Designing an antibody Fv against a Burkholderiales acyl carrier protein

The acyl carrier protein from Burkholderiales poses the problem of a small, acidic target whose exposed loops mix charged side chains with modest nonpolar patches. An antibody has to cover enough nonpolar surface to hold on, while offering a partner to any charge or polar group it takes out of water.

Target sequence: MSNKERYDQVFEKCFSVQPGVLDEKFVYNCIPAWDSVGHMGLIAALEEEFDIMMDTEDIIEFGSYTVGIEKLKKYGVDISA

Starting Fv: VH: QVQLQQSDAELVKPGASVKISCKASGYTFTDYYMHWAKQKPEQGLEWIGYINPNSGTTKYNEKFKGKATLTADKSSSTAYMQLNSLTSEDSAVYFCKRGTVGHWGQGTTLTVSS VL: DIQMTQSPASLSVSVGETVTITCRASENIGLQLAWYQQKQGKSPQLLVYAARKLEDGVPSRFSGSGSGTQYSLKINSLQSEDFGSYYCQHFLYFPLTFGGGTRLEIK

The two are predicted to dock like this:
């Protein structure tokens, strides 16, 4: 399973969304489930999936599906590869 | 700048097939799903389906299963939609779009003339 | 399938008026709705996403509202460049259906 598929599945499971709807407009608070509690659940699921520990600044700045792709590069996770 | 450049208008006979292209630039092609939509003259829009350009995984509106086939070529950053067994009901403008609400191609007009 | 019922089907209004277009989903779509504007002969352009968030570059006279099954697009102080067609679309699950559209004509 590609890193993109793994990344998308985390979003799908956390927010009960289909992977085909994920793009730069899928942002914090775009659905009720992505609130502060849902955000920390998303981060924890990504950390588990990719075996990483995100810095507090990166967690706070993780404001969208596409921003998350860029943030994960810092941790050696290349979603595009 | 994100751009989706679609192939030129097509005039075809009933029963034929056509392959519409959508060349992407200005972003990483494999990071986003490519969606397709149909708009008949003076009518609304219909969602056809999407393709994940990274894996080739597709999803289709049930109405378009068997009619449309979605593919992608990573090396050319181009998505394709093939439409088979064309009838006059397939005459429409077809759009590609990046993601669900994102950037749209300029549209490709298909005319099926009997 | 989720049916998206958009109203009115057409509307003829003067510059400066306030217009409201509505979109009703056959079930709760949880803000997973966008609004598009389409000028004659052009591709649709995103106005509002996530039901209420204005796309960058869209004039502030446009706004989206609603929740659950009922959503609205409002245009305050209508301008001549606002004529065209408007569509809603949901993104909850397949198929990702559009509303039937609203043709906005400037009187």
């Amino acid at each position: 399973m590609s890193n993109k598929e793994r990344y998308d599945q985390v979003f799908e499971k956390c927010f009960s969304v289909q992977p085909g709807v994920l793009d730069e407009k899928f942002v914090y608070n775009c659905i009720p489930a992505w609130d502060s509690v849902g955000h920390m659940g998303l981060i924890a699921a990504l950390e588990e999936e990719f075996d990483i520990m995100m810095d507090t600044e990166d967690i706070i700045e993780f404001g969208s599906y596409t921003v998350g792709i860029e943030k994960l590069k810092k941790y050696g996770v290349d979603i595009s590869a | 700048q994100v751009q989706l450049q679609q192939s030129d208008a097509e005039l075809v006979k009933p029963g034929a097939s056509v392959k519409i292209s959508c060349k992407a630039s200005g972003y990483t092609f494999t990071d986003y799903y490519m969606h397709w939509a149909k708009q008949k003259p003076e009518q609304g829009l219909e969602w056809i389906g999407y393709i994940n350009p990274n894996s080739g995984t597709t999803k289709y509106n049930e109405k378009f299963k068997g009619k449309a086939t979605l593919t992608a070529d990573k090396s050319s950053s181009t998505a394709y939609m093939q439409l088979n067994s064309l009838t006059s009901e397939d005459s429409a403008v077809y759009f590609c779009k990046r993601g669900t609400v994102g950037h749209w191609g300029q549209g490709t007009t298909l005319t099926v003339s009997s | 399938d989720i049916q998206m019922t958009q109203s009115p089907a057409s509307l003829s209004v003067s510059v400066g008026e306030t217009v409201t277009i509505t979109c009703r989903a056959s079930e709760n779509i949880g803000l997973q709705l966008a609004w598009y504007q389409q000028k004659q002969g052009k591709s649709p352009q995103l106005l509002v996403y996530a039901a209420r968030k204005l796309e960058d570059g869209v004039p502030s006279r446009f706004s989206g509202s609603g929740s659950g099954t009922q959503y609205s697009l409002k245009i305050n102080s209508l301008q001549s460049e606002d004529f065209g067609s408007y569509y809603c679309q949901h993104f909850l699950y397949f198929p990702l259906t559009f509303g039937g559209g609203t043709r906005l004509e400037i009187k």

All structures and binding effects described here are computed, and none is measured. Binder residues carry H: or L: for the heavy or light chain, and residues without a prefix belong to the target. Numbering runs sequentially along each chain. Each step edits the parent, meaning the best design so far. The first parent is the starting Fv, which has no reliably modelled position on the target.

The first step, L:Y49R, is predicted to bind worse. It replaces a framework aromatic beside CDR-L2 with a flexible cation. Neither version docks reliably, so contacts cannot explain the loss, and L:Tyr49 stays.

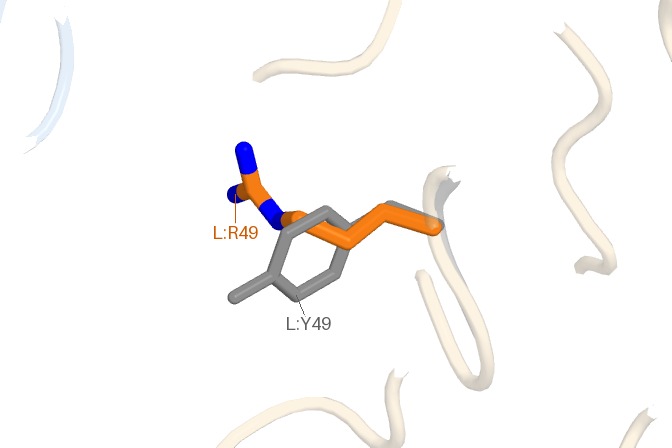
The L:Y49R edit with the old binder laid onto the new pose, using gray for the old side chain, orange for the new and blue for target residues, of which none is near enough to draw here. Dashes in these pictures mark polar contacts in a single prediction; a bond that most other predictions lack is treated as absent in the text.

H:T100F, in CDR-H3, is computed to be unfavorable. A small polar side chain becomes a large ring that could bury more surface, but the model finds no dependable placement for it. The parent keeps H:Thr100.

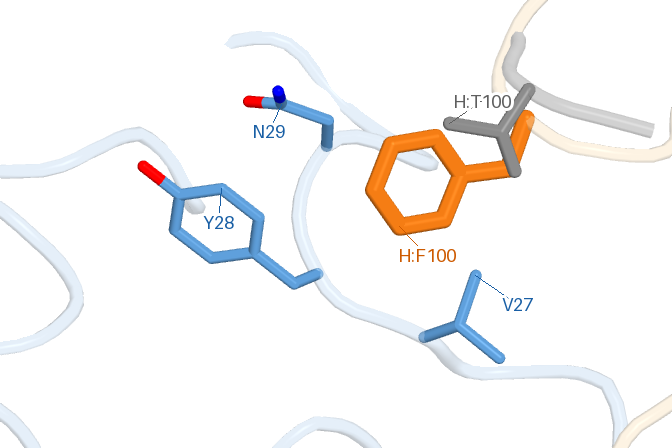
H:T100F near target Val27, Tyr28 and Asn29, with the old binder laid onto the new pose.

The next step combines H:T28V in CDR-H1 with H:T100N and H:H103F in CDR-H3, and is predicted to bind worse. Two positions become more hydrophobic while the third gains an amide. With the binding mode still unresolved, no single edit can be blamed, and all three are dropped.

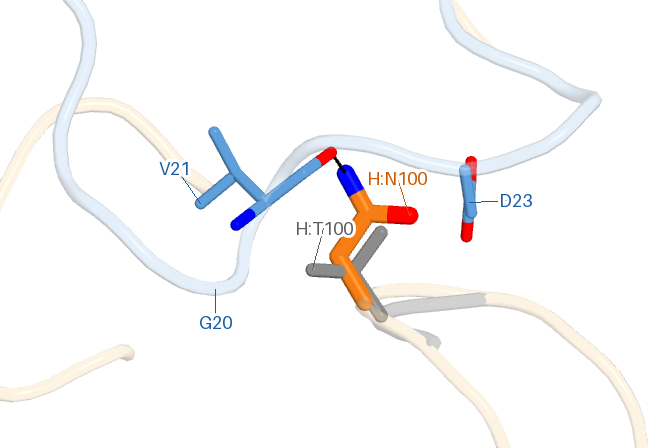
H:T100N with target Gly20, Val21 and Asp23.

Together, H:Y32R, L:K53L and L:F91R are computed to be unfavorable. They exchange aromatics in CDR-H1 and CDR-L3 for arginines and remove a charge from CDR-L2. Extra positive charge might seem to suit an acidic protein, but it yields no settled complex here, and the set is discarded.

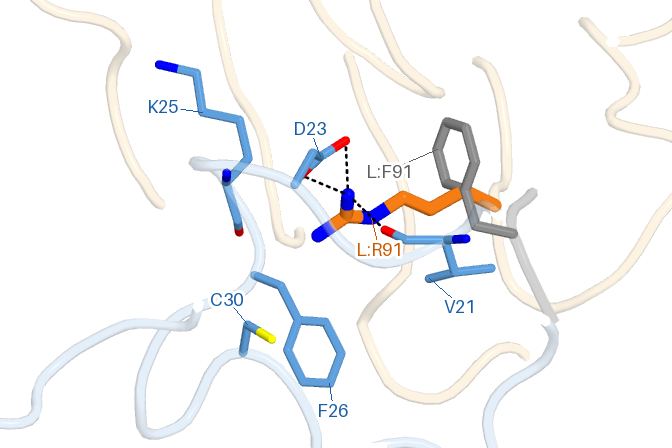
L:F91R with target Val21, Asp23, Lys25, Phe26 and Cys30.

With H:H103N alone, the Fv is predicted to bind worse. An amide replaces the imidazole at the end of CDR-H3. There are no trustworthy contacts to compare, and the histidine remains.

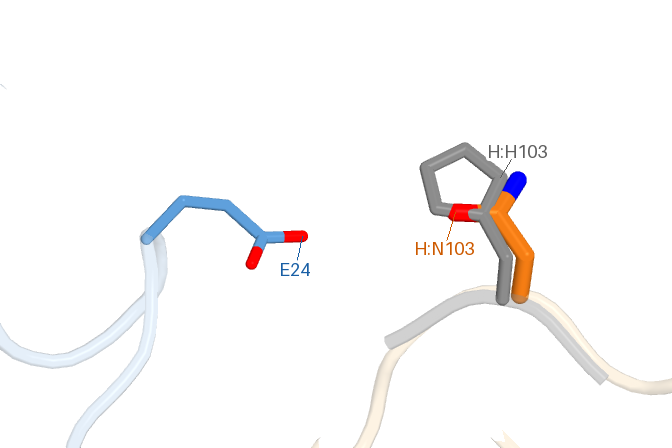
H:H103N with target Glu24.

L:K53Q is computed to be unfavorable. This CDR-L2 side chain stays long and polar but loses its charge. The docking remains too uncertain to say why that costs anything, and the parent is unchanged.

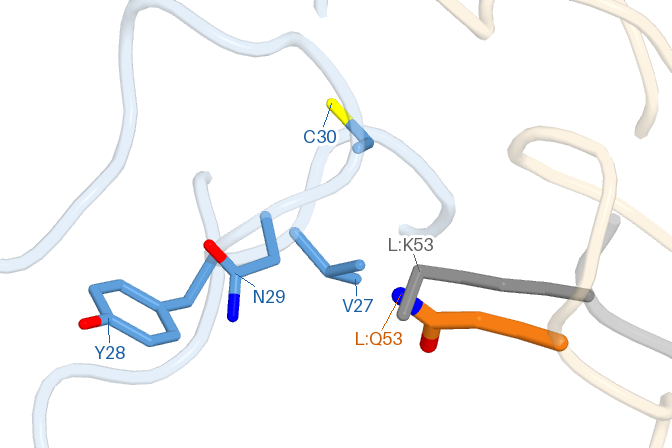
L:K53Q with target Val27, Tyr28, Asn29 and Cys30.

The variant carrying H:S55K is predicted to bind worse. Lysine adds reach and positive charge to CDR-H2, yet no salt bridge can be assigned in so uncertain a model. H:Ser55 is retained.

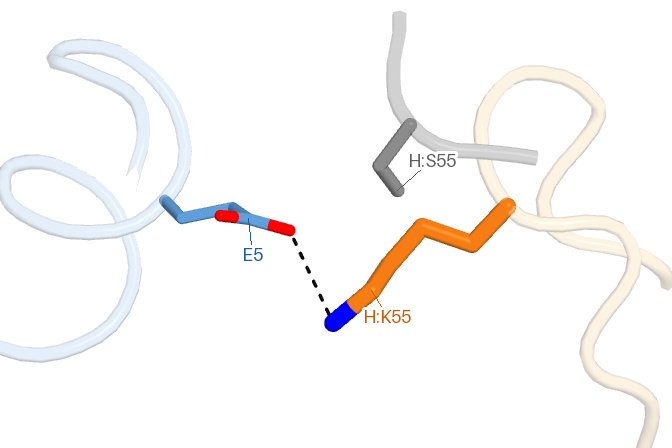
H:S55K with target Glu5.

A step joining H:Y33A, H:G102N and L:Y49G is computed to be unfavorable. It strips aromatic rings from CDR-H1 and the light framework and gives a CDR-H3 glycine a side chain. Lost packing surface or reduced loop freedom could each matter, but without a reliable complex both are guesses. None of the edits is kept.

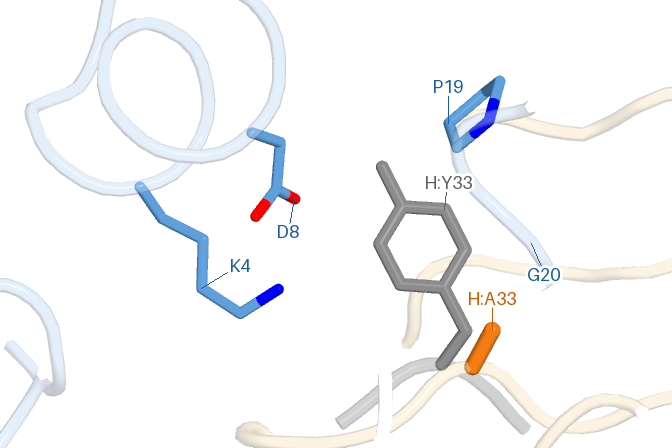
H:Y33A with target Lys4, Asp8, Pro19 and Gly20.

H:G99R leads to a design predicted to bind worse. It places a bulky cation in the short CDR-H3, where glycine may help the backbone turn. The Fv again has no clear placement, and H:Gly99 stays.

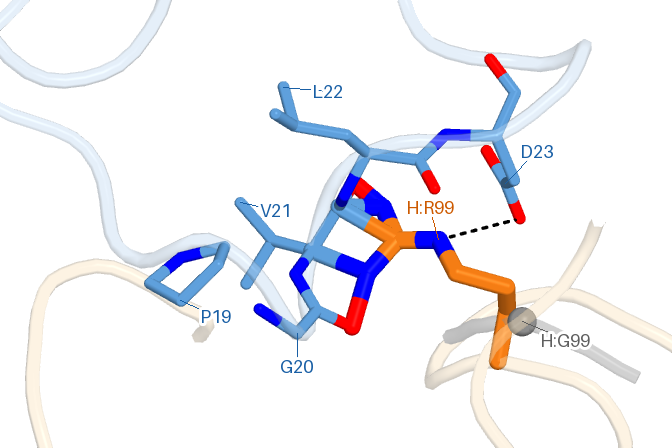
H:G99R beside the target stretch from Pro19 to Asp23.

The CDR-H2 edit H:T57V is computed to be unfavorable. Swapping a hydroxyl for a methyl preserves shape while removing hydrogen-bonding capacity. No dependable contacts account for the result, and the starting Fv remains the parent.

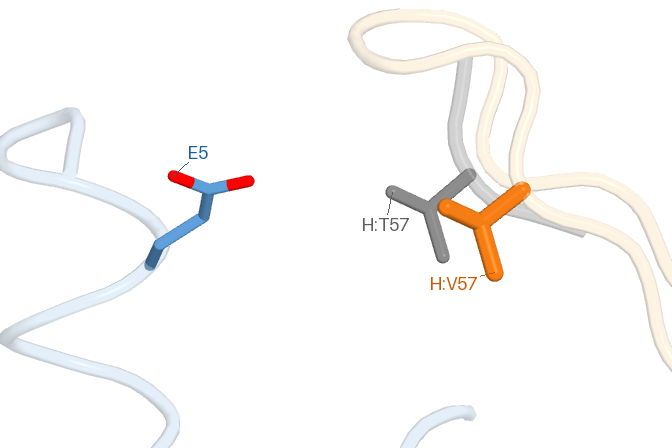
H:T57V with target Glu5.

L:F91Y, in CDR-L3, is predicted to bind better. The Fv now takes a definable position, with L:Tyr91 just grazing Val21. Tyrosine keeps the ring and adds a hydroxyl, which may suit a partly polar boundary, though so faint a contact does not explain the gain. This design becomes the parent.

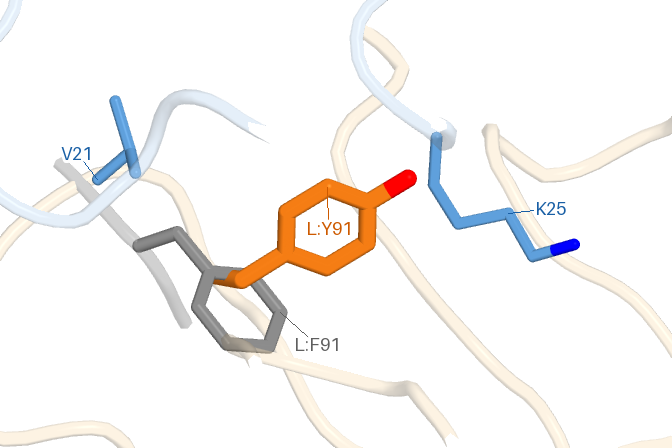
L:F91Y with target Val21 and Lys25.

The pair H:Y32F and H:N54D is computed to be favorable. In CDR-H1, H:Tyr32 lies against Asp23 and Glu24, whereas H:Phe32 lies against Asp23 and Thr66. The ring thus keeps its packing role without the hydroxyl, and may sit more comfortably toward the threonine. In CDR-H2, H:Asn54 only brushes Ser2, and H:Asp54 has no persistent partner. The contacts point more toward the phenylalanine, but the two effects are not separated. Both edits carry forward.

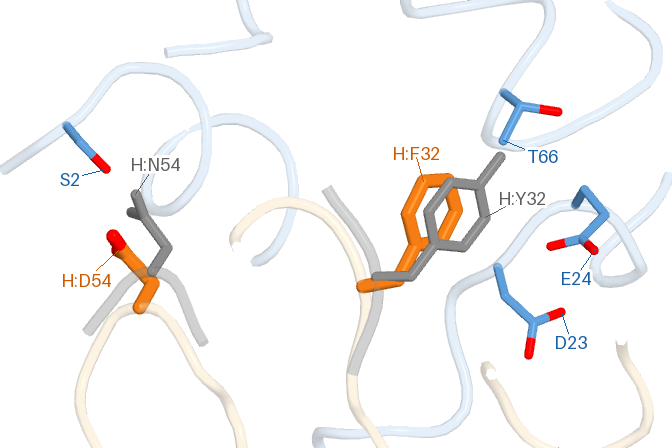
H:Y32F and H:N54D with target Ser2, Asp23, Glu24 and Thr66.

With H:D31Q, L:Q32I and L:E55D, the design is predicted to bind much worse. In the parent, H:Asp31 of CDR-H1 packs against Ser80 and hydrogen-bonds to it, L:Gln32 of CDR-L1 rests on Ile31, and L:Glu55 of CDR-L2 forms a salt bridge with Lys25. After the edits, the Fv no longer docks reliably at all. Glutamine removes a charge and lengthens the side chain, isoleucine adds branching near the backbone, and aspartate may be too short to reach the lysine. Any of these could be responsible, and the parent stands.

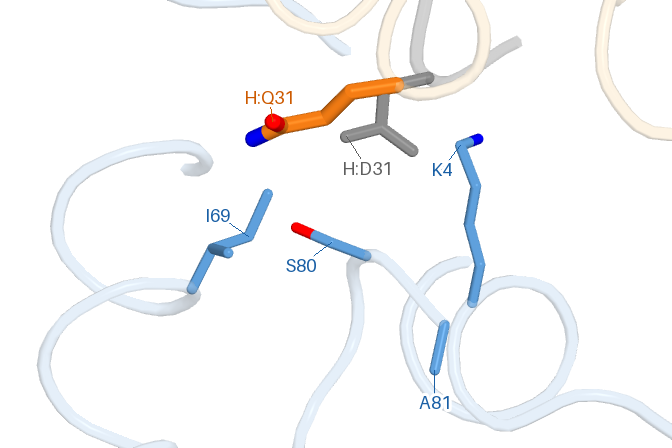
H:D31Q with target Lys4, Ile69, Ser80 and Ala81.

The combination of H:T28I, H:V101P and L:F94N is predicted to bind better. H:Ile28 reaches Ser80, where the threonine had no lasting contact. H:Pro101 keeps the valine's packing against Lys25 and may stiffen CDR-H3. In CDR-L3, L:Phe94 covers Gln18, Gly20 and Val21 and makes a backbone hydrogen bond to Gln18, while the smaller L:Asn94 gives up the packing but still hydrogen-bonds to Gln18.

The neighbors rearrange as well. H:His35 gains a hydrogen bond to the Gly20 backbone, and H:Tyr50 both packs against Gln18 and hydrogen-bonds to it. Meanwhile H:Thr100 loses its packing on Val21 and its hydrogen bond to Asp23, and L:Leu31 leaves Cys30. One reading is that removing the phenyl ring lets the heavy chain meet the polar groups around Gln18 and Gly20, although no edit is tested alone. All three enter the parent.

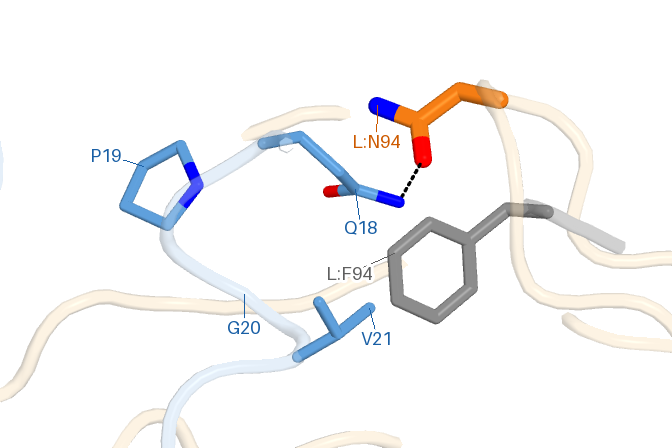
L:F94N with target Gln18, Pro19, Gly20 and Val21.

L:K53L, L:Y93S and L:L96M together are computed to be favorable. L:Lys53 lies across Val27 and Cys30, while L:Leu53 touches only Cys30 and brings no charge to this nonpolar patch. In CDR-L3, position 93 barely reaches Gln18 as either tyrosine or serine. L:Leu96 also only skims Gln18, but L:Met96 packs against both Gln18 and Val21, plausibly because its unbranched chain can bend to fit. The gain comes despite lost packing between H:Ile28 and Ser80, H:Tyr50 and Gln18, and H:Asp54 and Lys4, a contact picked up along the way. L:K53L also appeared in an earlier unfavorable set, so its own contribution is unsettled. The three edits are kept.

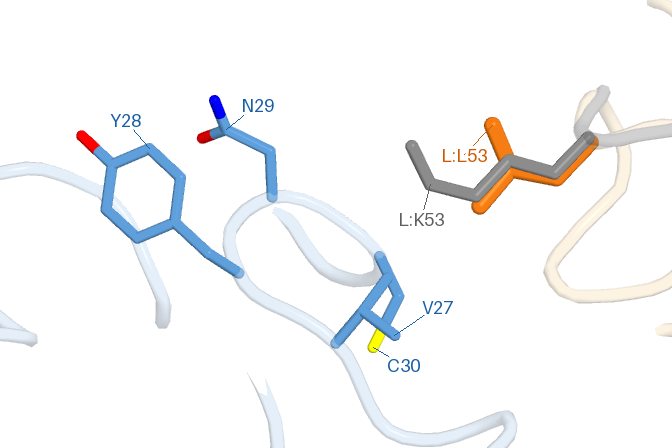
L:K53L with target Val27, Tyr28, Asn29 and Cys30.

The single edit H:R98S is predicted to bind much worse. H:Arg98, at the base of CDR-H3, forms a salt bridge with Glu24, and serine makes no stable contact with the target. Serine lacks both the charge and the length, so the lost ion pair is the likely cause. Given the poor predictions for arginines added elsewhere, placement appears to matter more than net charge. H:Arg98 stays.

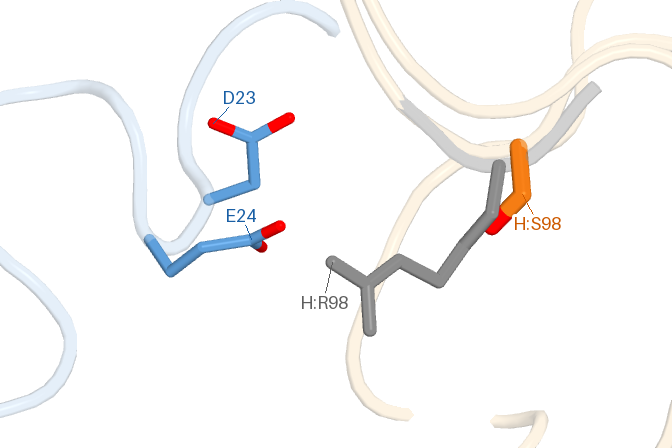
H:R98S with target Asp23 and Glu24.

A step making H:Y50S, L:L31N and L:L53F is computed to be strongly unfavorable. H:Tyr50 in CDR-H2 hydrogen-bonds to Gln18 and packs against Gly20, and serine does neither. L:Leu31 in CDR-L1 rests on Pro32, whereas asparagine only grazes Cys30 and Pro32. L:Phe53 actually widens its contact from Cys30 alone to Val27, Asn29 and Cys30, and H:Ile28 regains Ser80. Those additions do not rescue the design, which suggests that the tyrosine, the leucine at L:31 or both matter more. The parent is retained.

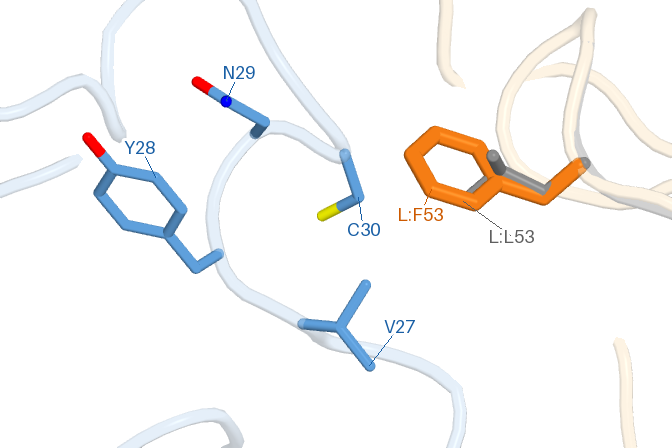
L:L53F with target Val27, Tyr28, Asn29 and Cys30.

H:F32G is predicted to bind far worse. The ring's packing against Asp23 and Thr66 disappears, and glycine puts nothing in its place. H:Asp31 also loses its backbone hydrogen bond to Lys4, and a new hydrogen bond from H:Tyr33 to Asp8 does not compensate. The ring probably both fills space at the interface and helps hold CDR-H1 in shape. H:Phe32 stays.

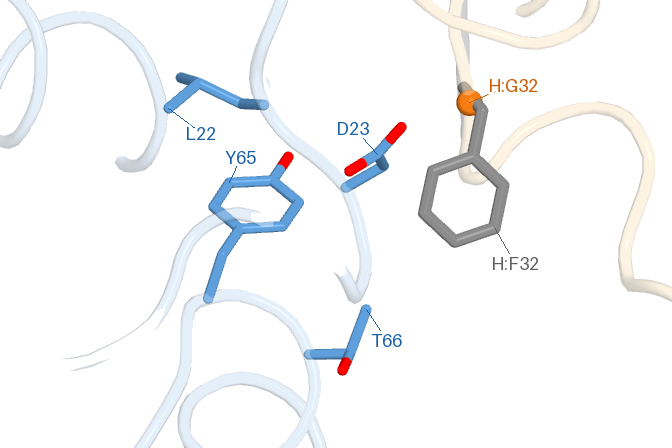
H:F32G with target Leu22, Asp23, Tyr65 and Thr66.

The best design overall carries H:T28I, H:Y32F, H:N54D and H:V101P, together with L:K53L, L:F91Y, L:Y93S, L:F94N and L:L96M. It is predicted to bind far better than the starting Fv, and its interface is modelled with confidence.

Final Fv: VH: QVQLQQSDAELVKPGASVKISCKASGYIFTDFYMHWAKQKPEQGLEWIGYINPDSGTTKYNEKFKGKATLTADKSSSTAYMQLNSLTSEDSAVYFCKRGTPGHWGQGTTLTVSS VL: DIQMTQSPASLSVSVGETVTITCRASENIGLQLAWYQQKQGKSPQLLVYAARLLEDGVPSRFSGSGSGTQYSLKINSLQSEDFGSYYCQHYLSNPMTFGGGTRLEIK

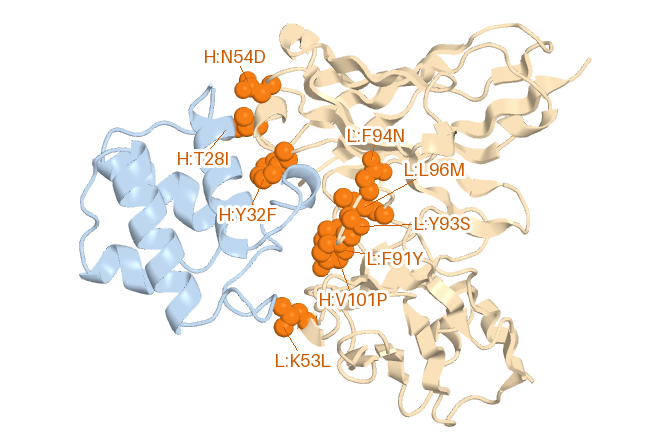
The whole final complex, with the target pale blue, the binder pale orange and side chains that differ from the start shown as orange spheres.

The predictions favor a binder that follows the target from Gln18 to Pro32 and meets its charges individually. Glu24 wants a long cation, supplied by H:Arg98. Lys25 pairs with the carboxylate of L:Glu55, while H:Pro101, L:Leu46 and L:Tyr49 pack around it. Asp23 and Thr66 want the aromatic ring of H:Phe32, and beside it H:Asp31 hydrogen-bonds to Ser80 and, through backbone, to Lys4. Single edits give the clearest support to H:Arg98, a ring at H:32 and tyrosine at L:91. The other preferences rest on grouped edits and modelled contacts.

Around Gln18, Pro19 and Gly20, the favored side chains combine flat surfaces with hydrogen-bonding groups: H:Tyr33 packs, while H:His35 and H:Tyr50 do both jobs. Val21 is covered by L:Tyr91, L:Met96 and H:Thr100. The patch from Cys30 to Pro32 takes mostly aliphatic partners, with L:Ala50 and L:Leu53 on Cys30, L:Gln32 on Ile31 and L:Leu31 on Pro32.

The predictions argue against cutting H:Arg98 or H:Phe32 down to small residues, and advise caution in changing H:Asp31, H:Tyr50, L:Leu31, L:Gln32 or L:Glu55. They give no support to adding positive charge simply because the target is acidic, or to trading established hydrogen bonds and packing for a wider contact at the edge.